The target is a bacterial endonuclease.

Target sequence: MKYTIDELTAAKRQIDSTLHKLRETVKTFESKDNSERYKSQITLAKRRIKAFEIANYFIENEIKNC

Starting nanobody, numbered sequentially along the chain: EVQLVESGGGVVQPGGSLRLSCAASGFDIGTKRMYWYRQAAGIERELIASIPYTDFTNYVDSVKGRFTISRDNSENTMYLQMNSLRAEDTGLYYCATLDSGGRKGRFVWGQGTLVTVSS

Predicted starting complex, target first:
Amino acid sequence: MKYTIDELTAAKRQIDSTLHKLRETVKTFESKDNSERYKSQITLAKRRIKAFEIANYFIENEIKNC
Amino acid sequence: EVQLVESGGGVVQPGGSLRLSCAASGFDIGTKRMYWYRQAAGIERELIASIPYTDFTNYVDSVKGRFTISRDNSENTMYLQMNSLRAEDTGLYYCATLDSGGRKGRFVWGQGTLVTVSS
């Protein structure tokens, strides 16, 4: 059973919204004077960004093949 | 409207270099994953490189170490630097991105730029 283009597009939009928030979080913490105190939050956010970018790659490829 | 225009193709000897450009309009290139595909005669378009919003770039094995994908957000333009070109790199080169502004996402393609590698 395949997902429809509508479903894939909607899922991608939700992932994109989350990616935007994560990217802004990293940017904010890295700009602080004592950014080392936020090192674990930055690392977690970057791991999540990478995971979601991988997921988006496969979603986009699936939309392309429909 | 999302539009892409490729340029920079040409004829080059094996071992030579070319830099392709993909000028984008209707969106901010820094907000989307961008792709380079190529199409040799009689073959389907094949993905050769992609660049997401972050530094995680992707290449097929046949171009790794020879091609570099990059973007310049101030020019709204993506690039493909192609070094150590080989005859098998000959083909039409397309940039692409997903337009997901509507209910149904669809890929948008440029017109292509021809790269010919021959001695």
């Amino acid at each position: 059973m395949k997902y429809t283009i509508d479903e894939l597009t909607a899922a991608k939009r939700q992932i994109d919204s989350t990616l935007h928030k994560l990217r802004e979080t990293v940017k904010t913490f890295e700009s602080k004077d004592n950014s080392e105190r936020y090192k674990s939050q930055i690392t977690l956010a970057k791991r999540r960004i990478k995971a979601f970018e991988i997921a988006n790659y496969f979603i986009e490829n699936e939309i392309k093949n429909c | 409207e999302v539009q892409l225009v490729e340029s920079g193709g040409g004829v080059v000897q094996p071992g030579g270099s070319l830099r392709l450009s993909c000028a984008a309009s209707g969106f901010d290139i820094g907000t989307k994953r961008m792709y380079w595909y190529r199409q040799a005669a009689g073959i389907e378009r094949e993905l050769i490189a992609s660049i997401p919003y972050t530094d995680f770039t992707n290449y097929v094995d046949s171009v790794k170490g020879r091609f570099t994908i990059s973007r310049d957000n101030s020019e709204n333009t993506m690039y493909l630097q192609m070094n150590s070109l080989r005859a098998e790199d000959t083909g039409l080169y397309y940039c692409a991105t997903l337009d997901s502004g509507g209910r149904k996402g669809r890929f948008v393609w440029g017109q292509g730029t021809l790269v010919t590698v021959s001695s």

All structures and changes in binding described here are computed predictions, and none has been confirmed by measurement.

Introducing R33F into the starting nanobody, the initial reference, is predicted to loosen its grip on the target greatly. Binder Arg33, in CDR1, hydrogen-bonds to the backbone of target Glu53 and packs against target Tyr57. A rigid phenyl ring cannot donate that bond and may fit the site poorly, but the mutant has no reliable bound model in which to check this. The reference is kept.

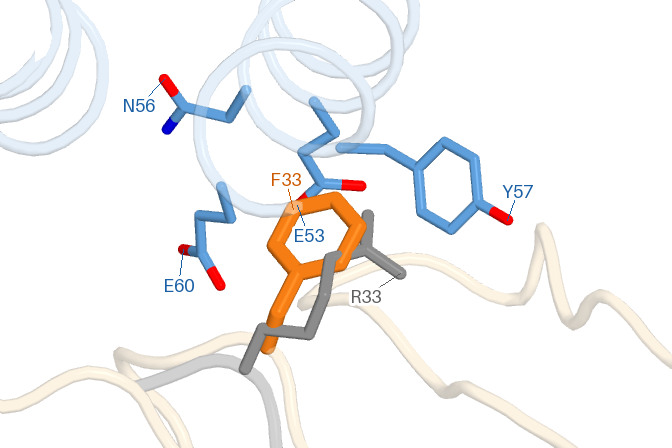
R33F near target Glu53, Asn56, Tyr57 and Glu60, with the old side chain gray, the new one orange and target residues blue. Dashes in these pictures mark polar contacts in a single prediction; a bond that most other predictions lack is treated as absent in the text.

Against the target, T54S with F107W makes for a binder predicted to be about equal to the reference. In CDR2, Ser54 keeps a hydrogen bond to target Glu53 but loses the backbone bond and packing of Thr54. In CDR3, Trp107 packs against target Glu60 and Lys64 as phenylalanine does, and adds contact with Ile63 and a hydrogen bond to the Glu60 backbone. The two effects may offset each other, and the pair is set aside.

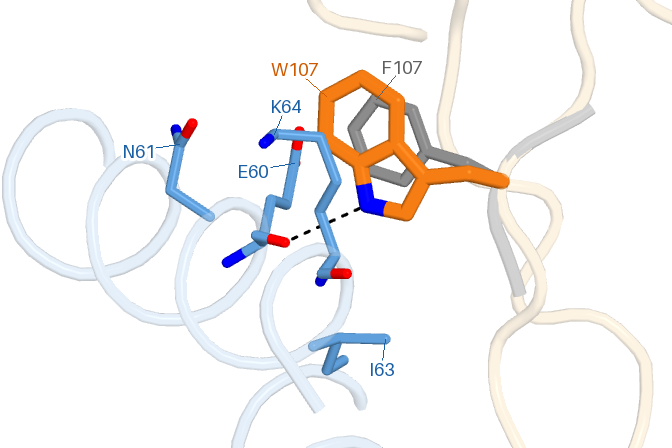
F107W beside target Glu60, Asn61, Ile63 and Lys64.

Carrying G105A, the binder is predicted to be impaired in binding relative to the reference. Gly105, in CDR3, forms a backbone hydrogen bond to target Thr9. An added methyl group could disturb the loop in this sequence, although the mutant is placed too uncertainly to show its contacts. The starting design remains the reference.

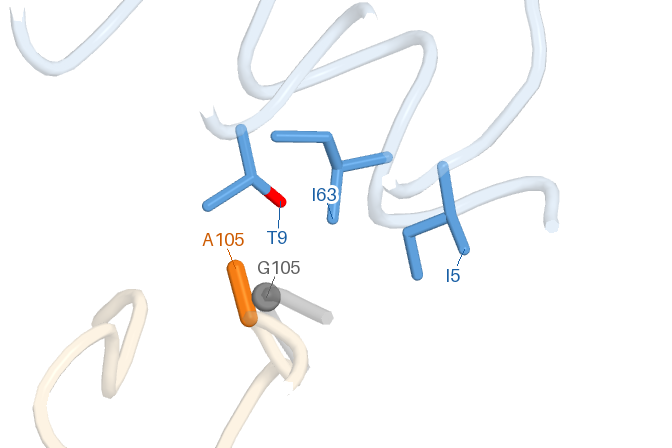
G105A near target Ile5, Thr9 and Ile63.

The predicted binding outcome for L98V, K104R and F107W together, all in CDR3, is a gain. Val98 retains leucine's packing against target Lys12 and Glu60 but gives up Ile63, which Trp107 now reaches while also bonding to the Glu60 backbone. Arg104 stays against target Ile5 and forms a salt bridge with Asp6, where lysine only packs. Elsewhere, binder Tyr53 gains a backbone hydrogen bond to target Glu53, and binder Ser100 meets target Lys12. The new polar bonds plausibly help, but no substitution can be credited alone. This mutant becomes the reference.

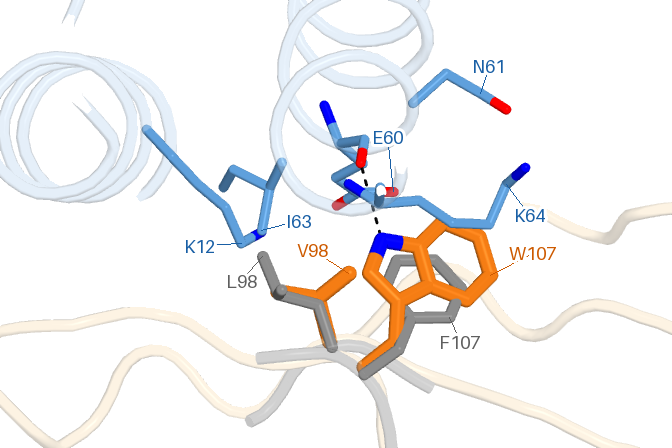
F107W and L98V with target Lys12, Glu60, Asn61, Ile63 and Lys64.

Grafting V98I, S100I and W107Q onto the reference loosens its modelled grip. Both CDR3 isoleucines extend their packing, Ile98 to target Ile63 and Lys64, and Ile100 to target Thr9 and Arg13. Gln107, however, keeps only the Lys64 contact of tryptophan. Binder Tyr35 and Tyr37 gain interactions with target Lys64, while framework Leu47 and Trp109 lose their contacts with target Tyr57 and Lys64, respectively. The added packing may fail to compensate for the missing indole ring, and the mutant is dropped.

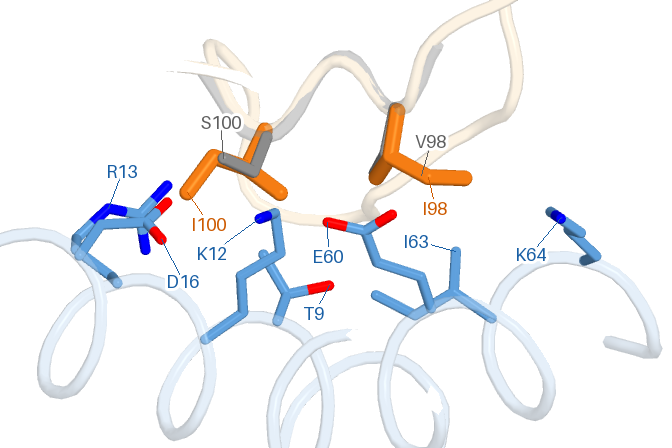
S100I and V98I with target Thr9, Lys12, Arg13, Glu60, Ile63 and Lys64.

Y35H, V98D and R103Y make for a far worse binder in the prediction, with no dependable bound structure. In the reference, CDR1 Tyr35 packs against target Tyr57 and hydrogen-bonds to Glu60, binder Val98 lies against target Lys12 and Glu60, and CDR3 Arg103 forms a salt bridge with target Asp6. Asp98 would bring a negative charge close to Glu60, histidine may not match tyrosine's reach, and Tyr103 has no charge to pair. Any of these could contribute, and none is retained.

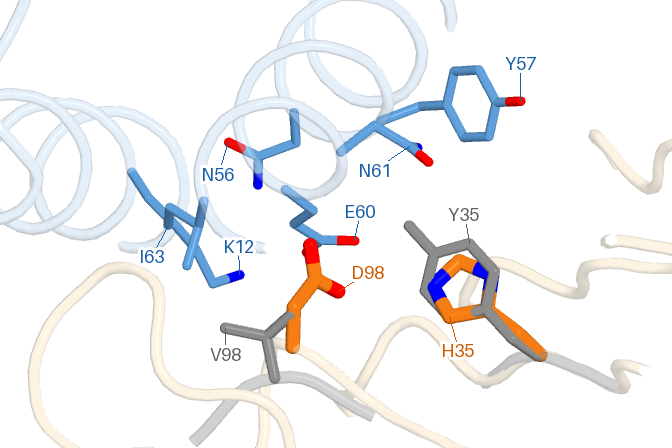
V98D and Y35H, laid onto the reference pose, near target Lys12, Tyr57, Glu60 and Ile63.

With Y35F, P52G and G105V, the binder is expected to be severely impaired in binding. Phe35 lacks the hydroxyl that bonds to target Glu60. Glycine removes the CDR2 proline ring that rests on target Glu53, and valine adds a branched side chain where the CDR3 backbone bonds to target Thr9. Lost bonding, added flexibility and crowding are all possible causes, since the mutant cannot be positioned with confidence. The reference stands.

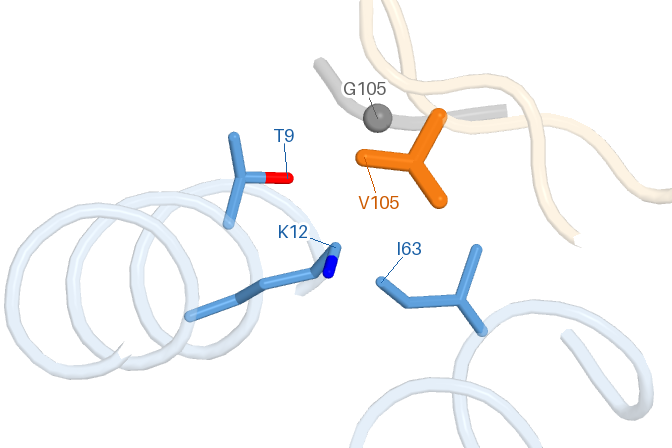
G105V near target Thr9, Lys12 and Ile63.

For Y53W with F56L, both in CDR2, the computed binding outcome is a wash. Binder Trp53 keeps the packing against target Arg23 and the backbone hydrogen bond to target Glu53. It loses tyrosine's hydrogen bond to target Asp16 and its packing against Leu19 and Glu53. Leu56 contacts target Lys50 just as phenylalanine does. The lost tyrosine contacts seem to contribute little, and the reference is unchanged.

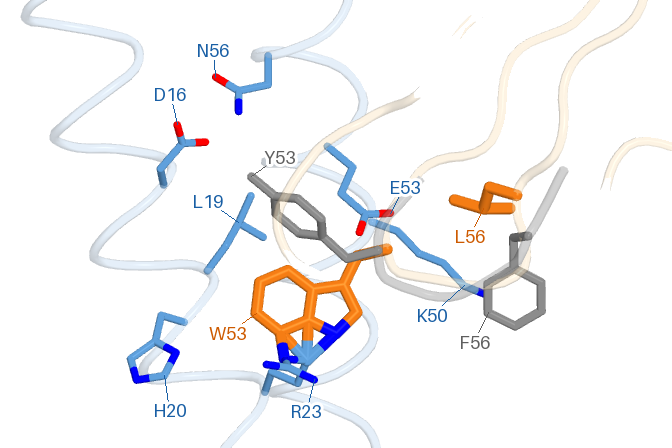
Y53W and F56L with target Asp16, Leu19, Arg23, Lys50 and Glu53.

Adding Y53R and G105D to the reference sharply loosens its predicted grip, and no trustworthy complex emerges. Arginine would put a positive charge where binder Tyr53 packs against target Leu19 and Arg23. Aspartate would put a carboxylate where binder Gly105 closely approaches target Thr9. Charge repulsion or the cost of burying a charge could explain the loss, and both substitutions are discarded.

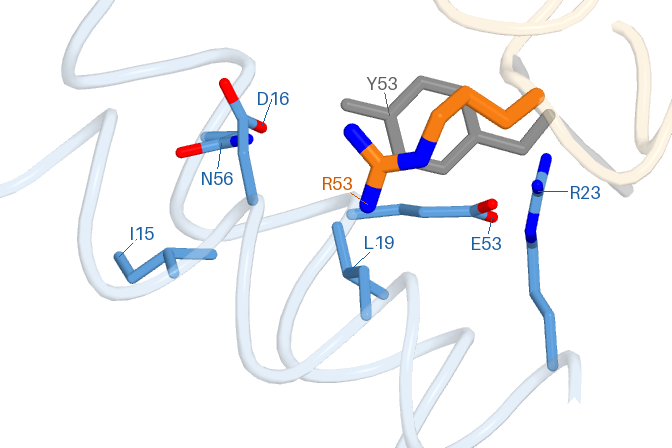
Y53R, laid onto the reference pose, near target Asp16, Leu19, Arg23 and Glu53.

Against the target, P52I, S100H and R104N are predicted to make for a much weaker binder. In the reference, binder Pro52 rests on target Glu53, binder Ser100 contacts target Lys12 and Arg13, and binder Arg104 engages target Ile5 and Asp6. Asparagine cannot preserve the Asp6 salt bridge, and the other substitutions may reshape their loops. Without a credible bound model these effects cannot be separated, and the mutant is not kept.

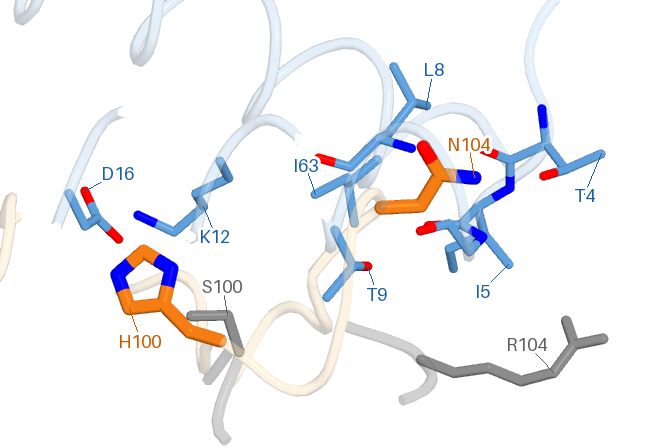
S100H and R104N, laid onto the reference pose, near target Ile5, Asp6, Thr9 and Lys12.

Carrying T54S and G105A, the binder is improved in predicted binding. Ser54 keeps both hydrogen bonds to target Glu53 and gives up only threonine's packing. Ala105 preserves the backbone bond to target Thr9 and adds packing against Thr9 and Ile63, while binder Ser100 loses contact with target Lys12. The alanine methyl group appears to fill a small space. Because G105A alone is unfavorable in the starting design, its effect probably depends on Ser54 or on the CDR3 substitutions adopted since. This mutant becomes the reference.

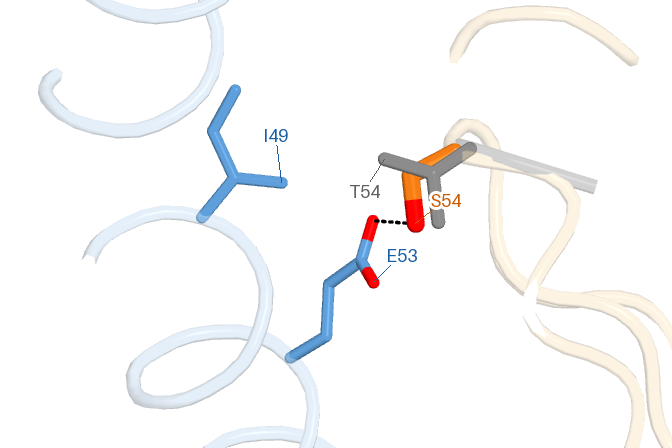
T54S beside target Ile49 and Glu53.

The modelled binding outcome for R33K, F56K and S100E is a large loss, and the mutant's placement is unresolved. Lys33 may not reproduce arginine's contacts with target Glu53 and Tyr57. Binder Phe56 only grazes target Glu53 in this reference, but lies against target Lys50 in earlier models, so a lysine there could be repelled. Glu100 adds bulk and charge where the binder backbone bonds to target Arg13. The cause remains open, and the reference is retained.

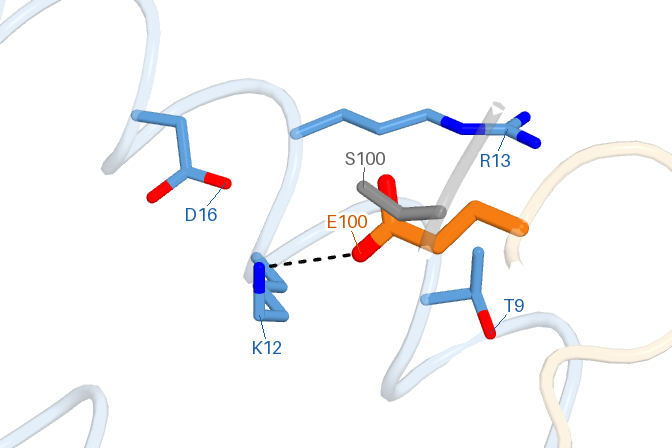
S100E near target Thr9, Lys12, Arg13 and Asp16.

Grafting P52A onto the reference leaves its predicted grip about the same. Binder Pro52 packs against target Glu53, whereas the smaller alanine makes only marginal contact, and neighboring binder Tyr53 loses its packing against target Leu19. The proline ring therefore seems dispensable here, but alanine offers no advantage and is not adopted.

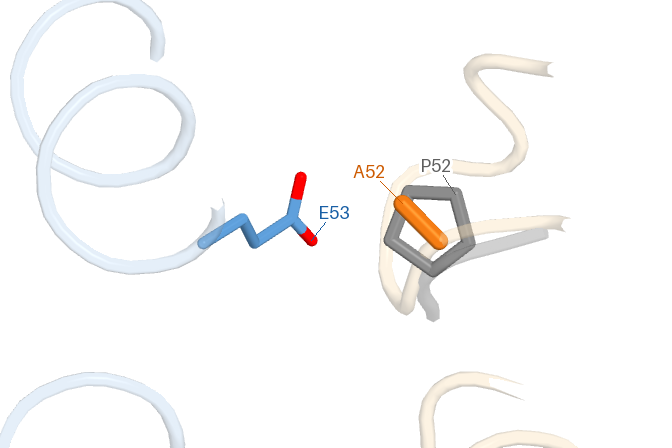
P52A beside target Glu53.

Y53P makes for a better binder in the prediction. In the current reference, binder Tyr53 packs against target Leu19, and proline packs against target Arg23 instead. This exchange alone does not readily explain the gain. Proline restricts the backbone, so consecutive prolines at positions 52 and 53 may hold CDR2 in a shape suited to the target helices. The substitution is carried into the new reference.

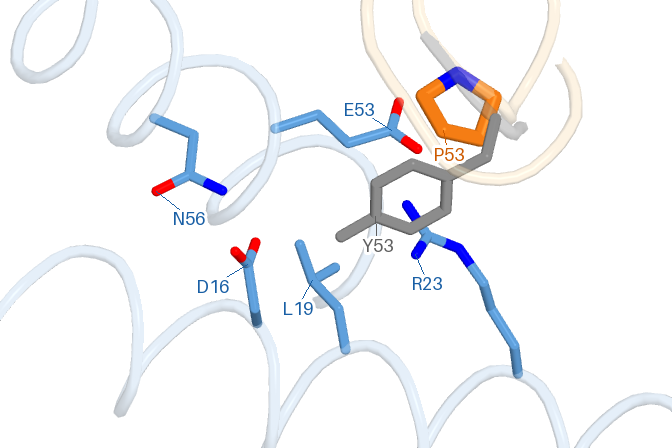
Y53P with target Asp16, Leu19, Arg23, Glu53 and Asn56.

With R33I, the binder is essentially unchanged in computed binding. Ile33 loses arginine's hydrogen bond to the target Glu53 backbone, but keeps the packing against target Tyr57 and adds target Asn56. Binder Pro53 also gains contact with target Glu53. Aliphatic packing can apparently stand in for the bond, so the earlier loss with phenylalanine may reflect ring shape or the different sequence background. Arg33 stays in the reference.

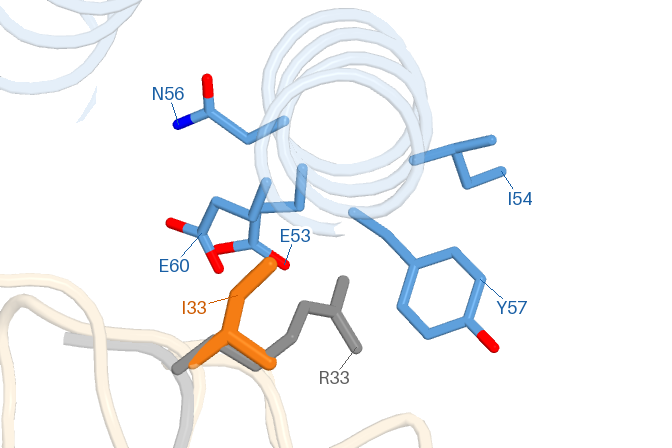
R33I near target Glu53, Ile54, Asn56, Tyr57 and Glu60.

Compared with the reference, the predicted binding outcome for W107T is a large loss. Binder Trp107 spans target Glu60, Ile63 and Lys64 and bonds to the Glu60 backbone, whereas threonine reaches only Lys64. Framework Trp109 also loses its contact with Lys64. New contacts from binder Tyr35 and Tyr37 to target Lys64, and from binder Val98 to target Ile63, do not make up the difference. This single substitution points to the indole as a major anchor, in line with the mutant containing W107Q. Trp107 is kept.

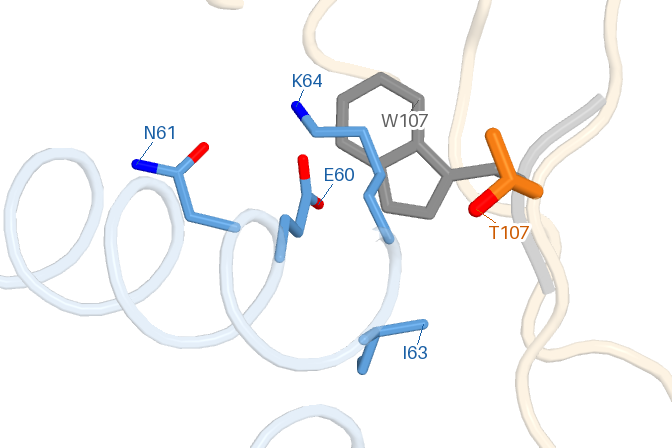
W107T beside target Glu60, Asn61, Ile63 and Lys64.

Introducing T31D is expected to leave the grip on the target about unchanged. Neither threonine nor aspartate at this CDR1 position makes a persistent contact with the target, so the added charge probably stays exposed to solvent. The substitution is not carried forward.

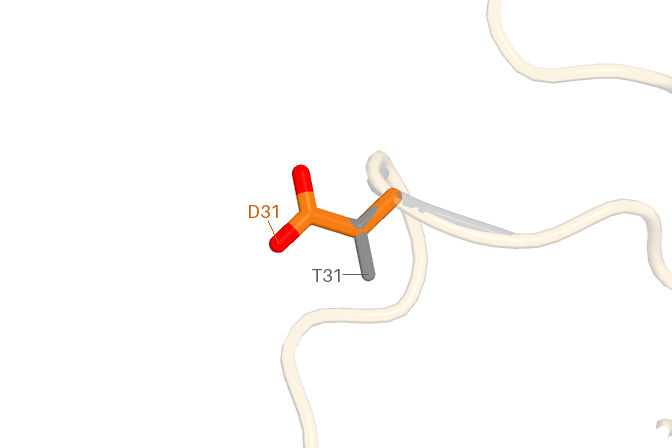
T31D, with no target residue close enough to be drawn.

Against the target, R104M makes for a binder of similar predicted strength. Methionine preserves the packing of binder Arg104 against target Ile5 but cannot form its salt bridge with Asp6. A long side chain against Ile5 thus appears sufficient, perhaps because a surface salt bridge competes with water and yields little net energy. The reference keeps Arg104.

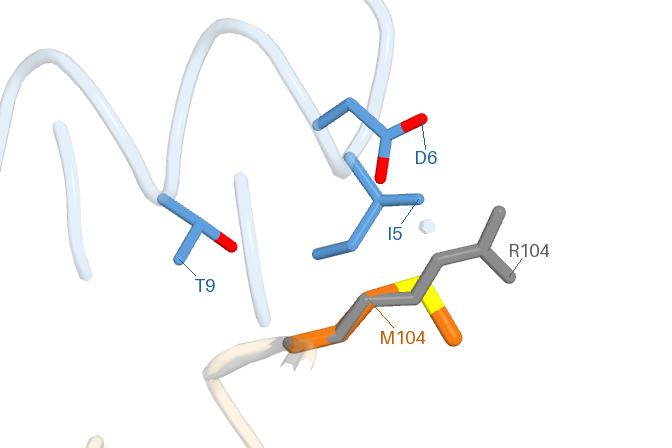
R104M with target Ile5, Asp6 and Thr9.

Carrying R103I, the binder is about level with the reference in predicted binding. Binder Arg103 here forms a backbone hydrogen bond to target Arg13, rather than the Asp6 salt bridge of the starting design. Isoleucine only brushes target Thr9 and Arg13, which suggests that this position contributes little in the current loop. The reference is retained.

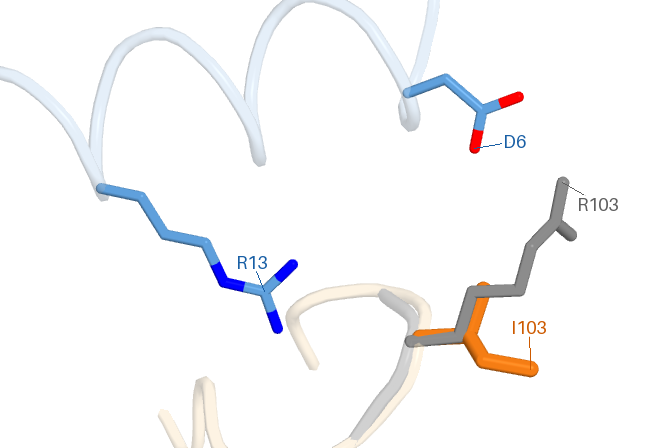
R103I near target Asp6 and Arg13.

The best design overall is the reference established by Y53P. It carries Y53P, T54S, L98V, K104R, G105A and F107W, has a confidently modelled interface, and is predicted to bind far better than the starting nanobody.

Final sequence: EVQLVESGGGVVQPGGSLRLSCAASGFDIGTKRMYWYRQAAGIERELIASIPPSDFTNYVDSVKGRFTISRDNSENTMYLQMNSLRAEDTGLYYCATVDSGGRRARWVWGQGTLVTVSS

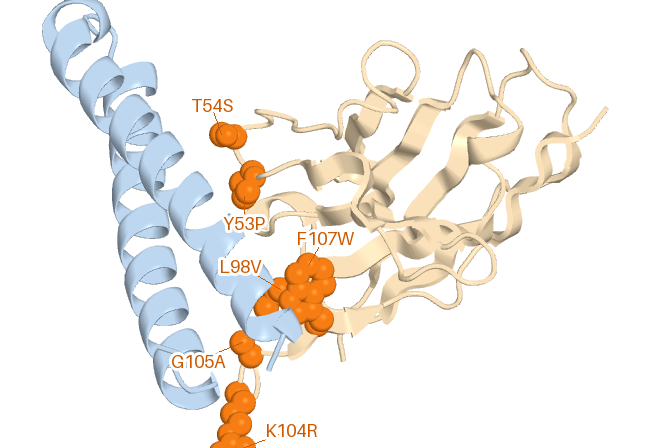
The final complex, with the target pale blue, the binder pale orange and the side chains that differ from the start as orange spheres.

The predictions favor a binder whose CDR3 fits closely against the helical surface formed by target Thr9, Lys12, Glu60, Ile63 and Lys64. The clearest preference is for a large aromatic residue at binder position 107, where tryptophan combines broad packing with a hydrogen bond to the target backbone. It is accompanied by a compact hydrophobic residue at 98, a long side chain at 104 against target Ile5, and a small residue at 105, where alanine is favored only alongside other substitutions. Backbone hydrogen bonds from binder positions 100, 102 and 103 to target Arg13, and from 105 to target Thr9, suggest that loop shape matters along with side-chain identity.

In CDR2, the favored arrangement is proline at 53 against target Arg23 and a small hydroxyl residue at 54 bonded to target Glu53. In CDR1, arginine or isoleucine at 33 covers target Tyr57 together with binder Tyr35, which also bonds to target Glu60. Framework Tyr37, Leu47 and Trp109 complete the packing around target Tyr57 and Lys64. Individually, the binder tolerates aspartate at 31, alanine at 52, isoleucine at 103 and methionine at 104.

The predictions argue against a smaller polar residue at 107 and, at least in the starting sequence, phenylalanine at 33. They also caution against branched or charged residues at 105, aspartate at 98 and replacement of Tyr35, although that evidence comes only from mutants with several substitutions.